# Editing a minibinder against an AA1-like domain protein

The target is an AA1-like domain-containing protein from the fungal family Hypoxylaceae; the sequence shown may be a single domain of it. Its site is a beta strand and the loops nearby.

Target sequence: MKLSIAALAAAFTGAAADFWLLYLHRDSSTGWVVVSHSGGAFTNDPDLKCDRDAKGHSIYEDAGDVSGSQPGMRTVPGIFVGAPLYRDPLDVVEFNTLDNAPGHHTIYKDRDYAMVNVDGYKSGQCYLNRSYTYSLDCDVAETHVRLSGSSMFFCESDIDVANFDFFINEDI

Starting binder, 65 residues long: MLIINFPKRLSDDIFEFLVIGENGKKTFYVVDKDLIDKMEPDKDVLTDEELEVVKEVIKLIFKKR

The binder's first strand pairs with the target, with L2, I4 and F6 making backbone hydrogen bonds along target W32, V34 and S36. The binder's helix rests against target W32, V33 and the C-terminal tail.

Every structure here comes from a prediction model, and every effect reflects how that model rates the interface, with nothing measured. Each mutant is made from, and compared with, the best design so far, called the parent sequence.

## L10K, V53I and F62Y

What happens with L10K in the first strand and V53I and F62Y in the helix? V53 rests on target W32 and V33, while L10 and F62 have no lasting contact.

Prediction: A large predicted loss, so the parent sequence stays. The model cannot place this mutant reliably. Isoleucine may crowd the target strand, but the other edits could also be responsible.

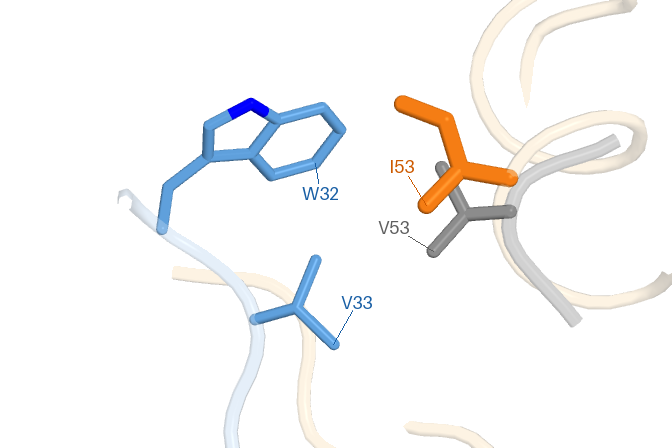
V53I beside target W32 and V33, with the old side chain gray, the new one orange and target residues blue. The close-ups each come from a single predicted structure, whose polar contacts are dashed; the text goes by what most predictions agree on, which may be fewer bonds.

## F6L

How does F6L fare? Binder F6, in the first strand, pairs its backbone with target S36 and lies against H37 and I168.

Prediction: The mutant is far less likely to bind, by the model, and is dropped. No dependable binding arrangement emerges. Leucine offers the same backbone groups, so the missing aromatic ring is the likely cause.

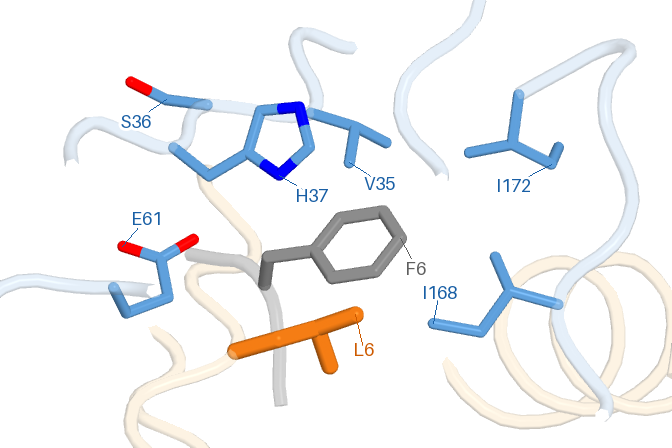
F6L overlaid on the parent sequence's pose, with target V35, S36, H37, E61, I168 and I172.

## E22K

What does E22K do, reversing the charge of a binder loop residue with no regular target contact?

Prediction: It brings a predicted gain and enters the parent sequence. K22 has no regular contact either, so contacts do not explain the result. A positive charge may suit the acidic target from a distance.

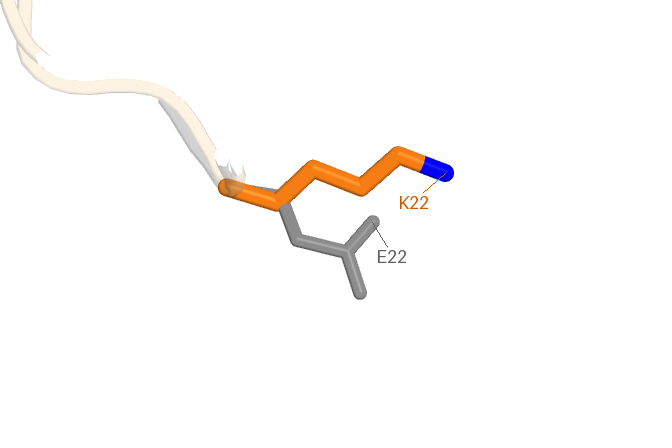
E22K, with the old binder overlaid on the new pose and no target residue near enough to draw.

## I4L

What follows from I4L, at a first-strand residue whose backbone bonds to target V34 and S36?

Prediction: A predicted loss, and I4 stays. The backbone bonds survive, but the binder shifts. Its R9 and I61 reach target E170 and its V57 meets V33, while L2, E49 and E50 stop resting on target W32. Isoleucine's branching near the backbone favors strands and may help seat this one.

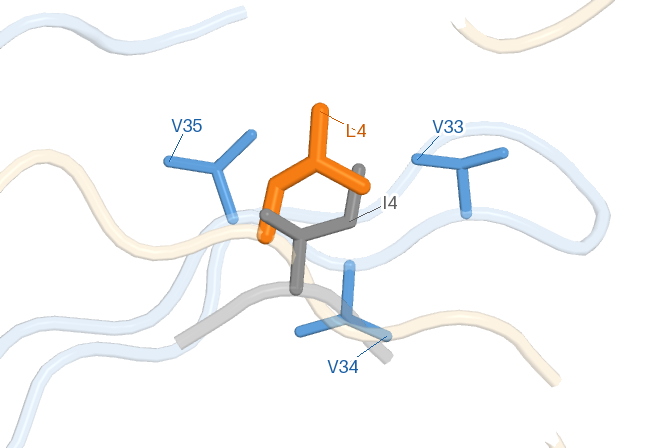
I4L beside target V33, V34 and V35.

## F6L with K22 present

How does F6L behave now that the binder carries K22? Here F6 bonds to the backbone of target S36 and touches H37 and E61.

Prediction: Again the predicted loss is large, and F6 remains. The model finds no convincing placement, which suggests that the loop's new charge cannot make up for the ring.

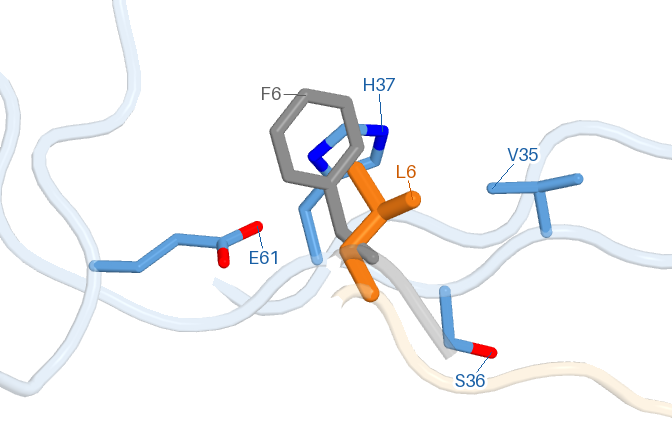
F6L beside target V35, S36, H37 and E61.

## M1V and S11N

What comes of pairing M1V with S11N? The binder's N-terminal M1 leans on target V34, and S11, in the first strand, grazes target Q70.

Prediction: By the model, binding becomes much less likely, and neither edit is kept. The mutant's position is uncertain. Valine may lack methionine's reach, though its effect cannot be separated from that of S11N.

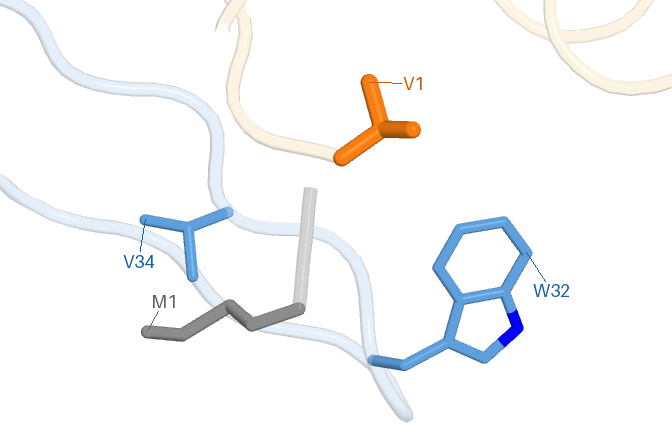
M1V overlaid on the parent sequence's pose, with target W32 and V34.

## F6W and P7E

What if the first strand takes F6W and P7E? F6 contacts target S36, H37 and E61, and P7 just brushes E61.

Prediction: The pair gives a predicted loss and is set aside. W6 keeps those contacts, but the binder moves and E7 finds no stable partner. The larger ring may fit less neatly, or the glutamate may be repelled by target E61.

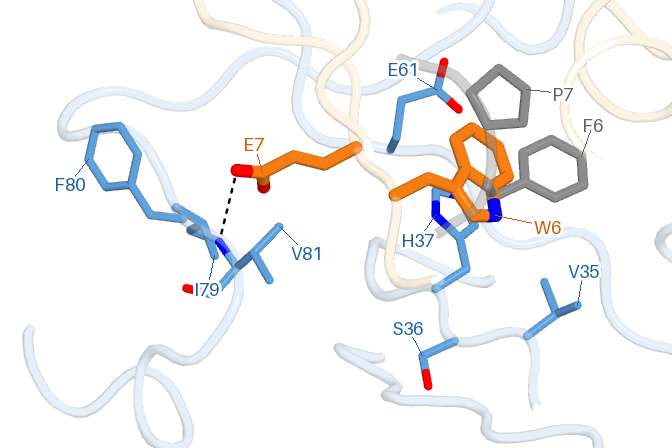
F6W and P7E with target V35, S36, H37, E61, I79, F80 and V81.

## M1F, R9S and V53F

How do M1F, R9S and V53F act together? Terminal M1 touches target V34, strand residue R9 skims target S69, Q70 and P71, and helix residue V53 sits on W32 and V33.

Prediction: This mutant is much less likely to bind, by the model, and is discarded. It has no reliable pose to inspect. Crowding at position 53 would fit both V53F and V53I, but neither is tested alone.

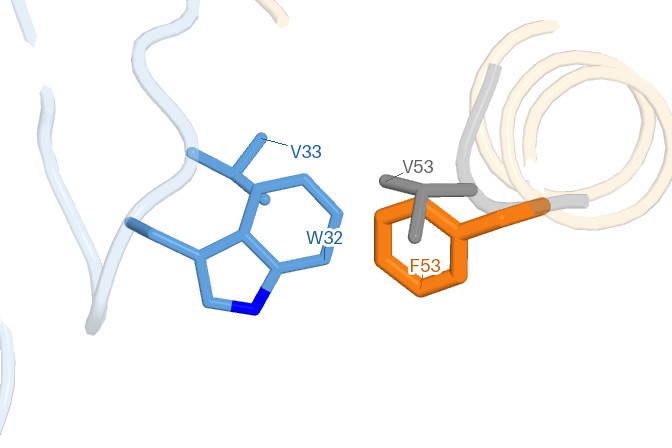
V53F overlaid on the parent sequence's pose, with target W32 and V33.

## I3K, K8V and R9A

What is the effect of I3K, K8V and R9A in the first strand? The old contacts are all light: I3 with target V34 and S36, K8 with E61 and D62, and R9 with S69, Q70 and P71.

Prediction: A large predicted loss leaves the parent sequence unchanged. The model cannot settle on a complex. Removing positive charges beside an acidic target loop may hurt, as may putting lysine near hydrophobic V34.

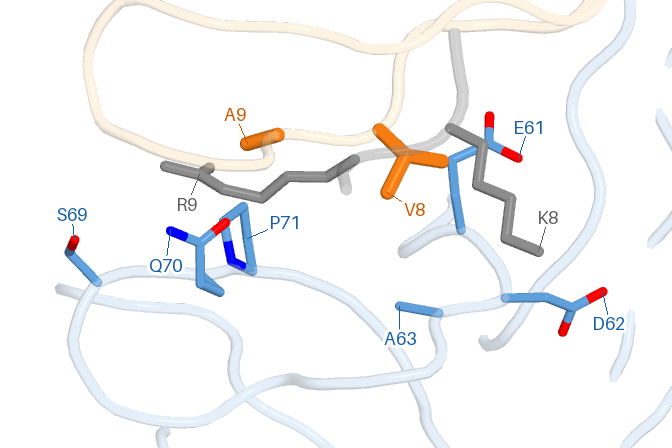
R9A and K8V with target E61, D62, A63, S69, Q70 and P71.

## D12N and L60E

Where do D12N and L60E lead? Loop residue D12 grazes target Q70, and helix residue L60 lightly meets target D171 and I172.

Prediction: To a predicted gain, and both are carried forward. N12 hydrogen bonds to target S69, and E60 settles against I172. Unlike aspartate, asparagine has a side chain that can donate a hydrogen bond, which may help, although either edit could account for the gain.

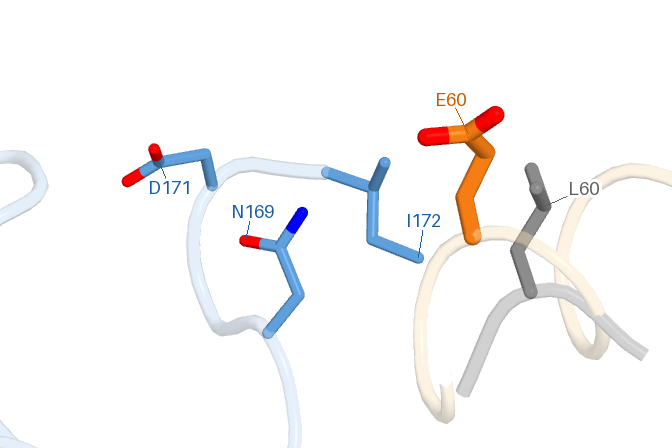
L60E beside target N169, D171 and I172.

## I4T, S11Y and E50Y

What about I4T and S11Y in the first strand, with E50Y in the helix? I4 pairs with target V34 and S36, S11 brushes Q70, and E50 lies on W32.

Prediction: The model makes binding far less likely, so none is retained. No trustworthy pose results. Threonine is branched like isoleucine but polar, so position 4 may need hydrophobicity as well as shape; either tyrosine could also be at fault.

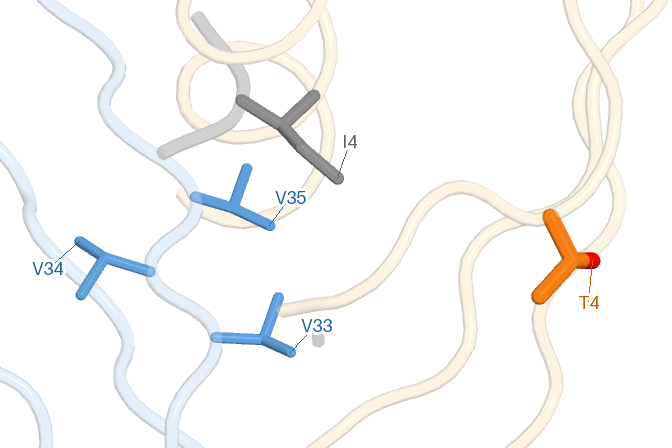
I4T overlaid on the parent sequence's pose, with target V33, V34 and V35.

## F6Y, S11E and F15M

How does the binder respond to F6Y, S11E and F15M? F6 currently contacts target S36, H37 and I168, S11 grazes Q70, and F15, in the second strand, rests on target F167.

Prediction: With a large predicted loss, and the parent sequence stands. Y6 contacts target S36, H37 and E61, E11 still grazes Q70, M15 loses F167, and binder K22 reaches W32. The added hydroxyl or negative charge may be unwelcome near target acids, but the contacts single out no cause.

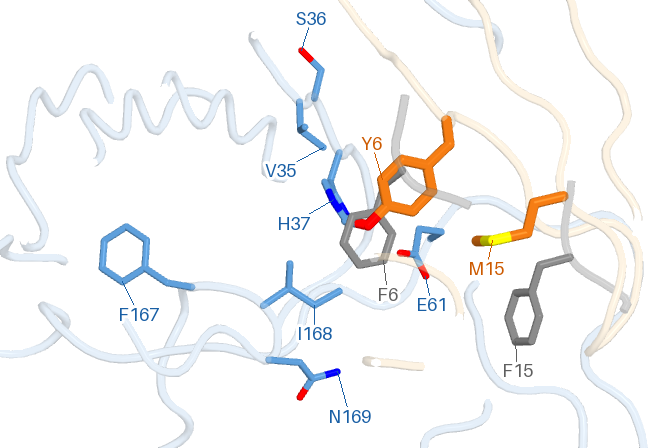
F6Y and F15M with target V35, S36, H37, E61, F167, I168 and N169.

## N5E, P7L and F28L

What results from N5E, P7L and F28L? In the first strand, N5 faintly touches target S36 and P7 skims E61; F28, in the third, has no persistent contact.

Prediction: The mutant is more likely to bind, by the model, and becomes the parent sequence. E5 lies against target S36, while neither new leucine holds a contact. The binder shifts: M1 gains target W32, I3 gains V34, R9 pairs its backbone with D62, and L2 leaves V33. Removing proline may free the strand to pair further, though no mutant isolates this.

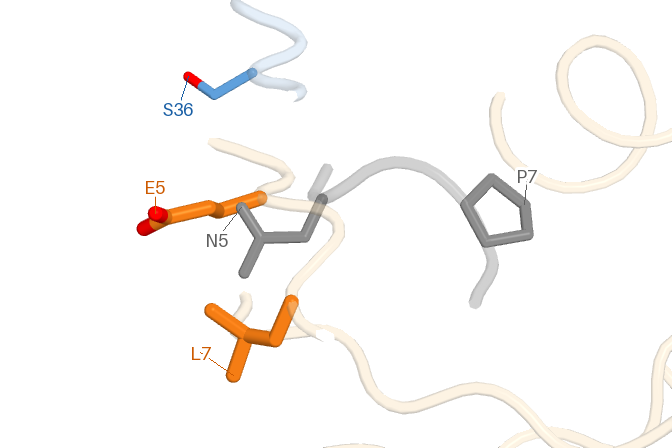
N5E and P7L beside target S36.

## E50F

What does E50F do at a helix position that rests against target W32?

Prediction: The predicted loss is large, so E50 stays. The model no longer docks the binder with confidence. Aromatic rings often stack with tryptophan, but this spot may need glutamate's slimmer, flexible chain or its charge.

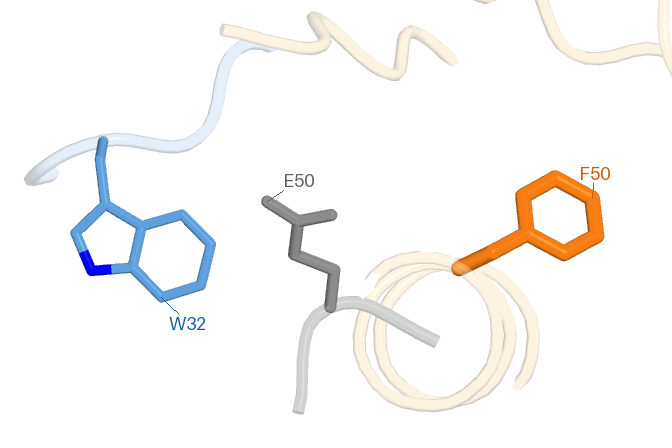
E50F overlaid on the parent sequence's pose, with target W32.

## K22L and L35E

How do the loop edits K22L and L35E fare? Binder K22 now leans on target W32, whereas L35 has no consistent contact.

Prediction: Together they give a predicted gain and are adopted. L22 stays on W32. Binder M1 gains target V33, F6 gains V35 and E60 makes a backbone hydrogen bond to N169, while I3, R9 and E49 lose their links to V34, D62 and W32, respectively. Which edit helps is unclear.

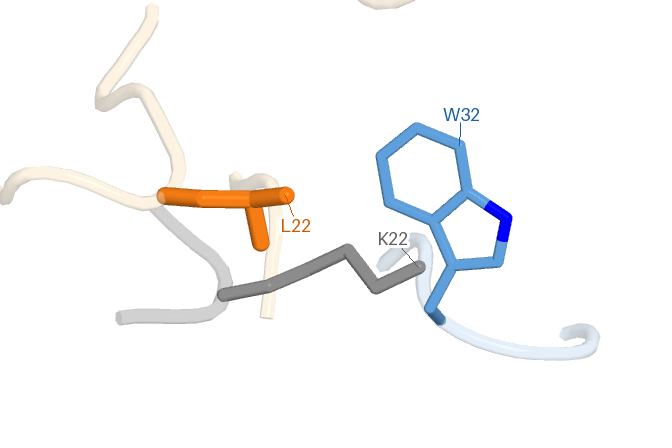
K22L beside target W32.

## E5H, F15R and L22E

What happens with E5H, F15R and L22E? Strand residues E5 and F15 lie against target S36 and F167, respectively, and loop residue L22 touches W32.

Prediction: Binding is more likely, by the model, and all three join the parent sequence. H5 hydrogen bonds to target S36, R15 has no lasting contact, and E22 stays on W32. As the pose changes, I3 regains target V34 and R9 pairs with D62 and touches A63, while the contacts just gained by M1, F6 and E60 disappear. Better bonding along the strand may outweigh those losses.

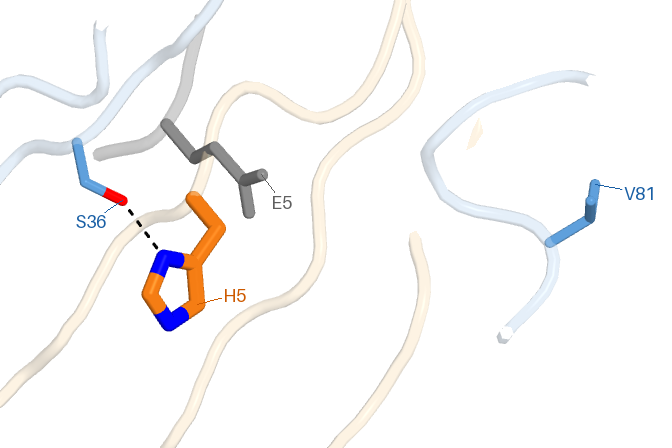
E5H beside target S36 and V81.

## F6W, L10V and E22K

What do F6W, L10V and E22K produce? In the first strand, F6 contacts target S36, H37 and E61 and L10 grazes D65; loop residue E22 touches W32.

Prediction: A large predicted loss, and none is kept. W6 adds a hydrogen bond to target E61, V10 brushes S69, Q70 and P71, K22 remains on W32, and H5 presses on S36. However, binder K8 and R9 leave A63, and R9 loses its pairing with D62. The bigger ring may disturb the strand, but L10V could too.

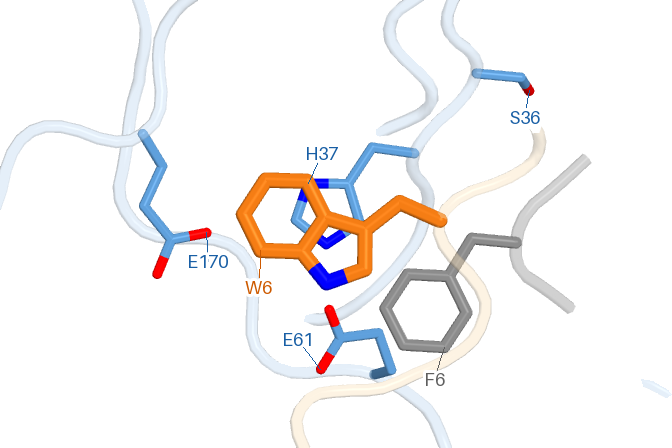
F6W beside target S36, H37, E61 and E170.

## E50Y

What does E50Y do alone, replacing the helix glutamate that lies on target W32?

Prediction: The mutant is far less likely to bind, by the model, and E50 is retained. Y50 touches W32 and H5 presses on S36, but binder M1 and E22 lose W32, and R9 loses A63. As with E50F, a bulky ring may disrupt the fit around the tryptophan.

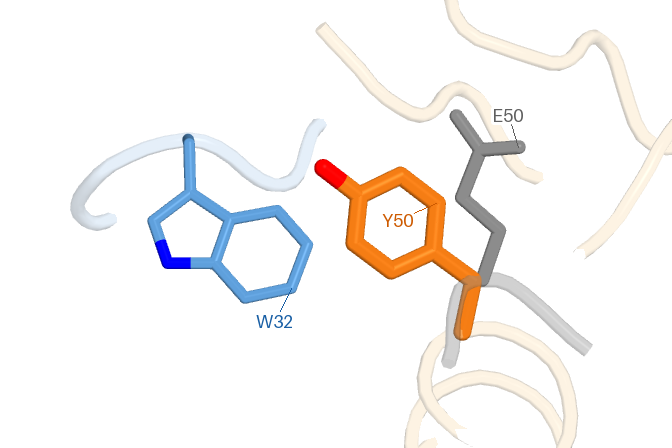
E50Y beside target W32.

## The resulting design

The best design is the mutant made by E5H, F15R and L22E. Relative to the start it carries N5H, P7L, D12N, F15R, F28L, L35E and L60E, with position 22 back at glutamate. The overall predicted gain is large, and the model is confident in the interface.

Final sequence: MLIIHFLKRLSNDIREFLVIGENGKKTLYVVDKDEIDKMEPDKDVLTDEELEVVKEVIKEIFKKR

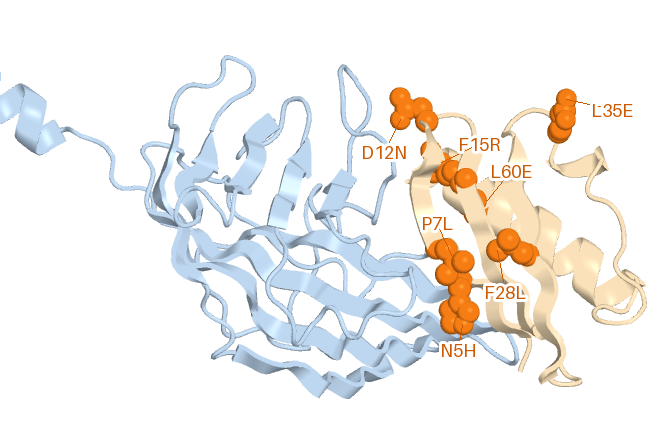
The final complex, with the target pale blue, the binder pale orange and side chains that differ from the start as orange spheres.

## What does this target want from a binder?

The predictions favor a strand that pairs with target W32, V34 and S36 through binder L2, I4 and F6, and continues to target D62 and G64 through R9. Single edits support isoleucine over leucine at position 4, phenylalanine over leucine at 6, and glutamate over aromatic rings at 50. Binder M1, L2, E22, E50 and a compact V53 surround target W32, with position 22 accepting varied side chains.

Polar partners complete the modelled interface. Binder H5 and N12 hydrogen bond to target S36 and S69, though each arrives alongside other edits. Positive side chains meet target acids: R9 with E61, K64 with D171, and R65 with E61 and E170. Helix residues E60 and I61 cover target I172.

The predictions argue most clearly against leucine at 4 or 6 and phenylalanine or tyrosine at 50. On the weaker evidence of combined edits, they also disfavor larger rings at 6, more bulk at 53, replacing M1, and removing the positive charges at 8 and 9.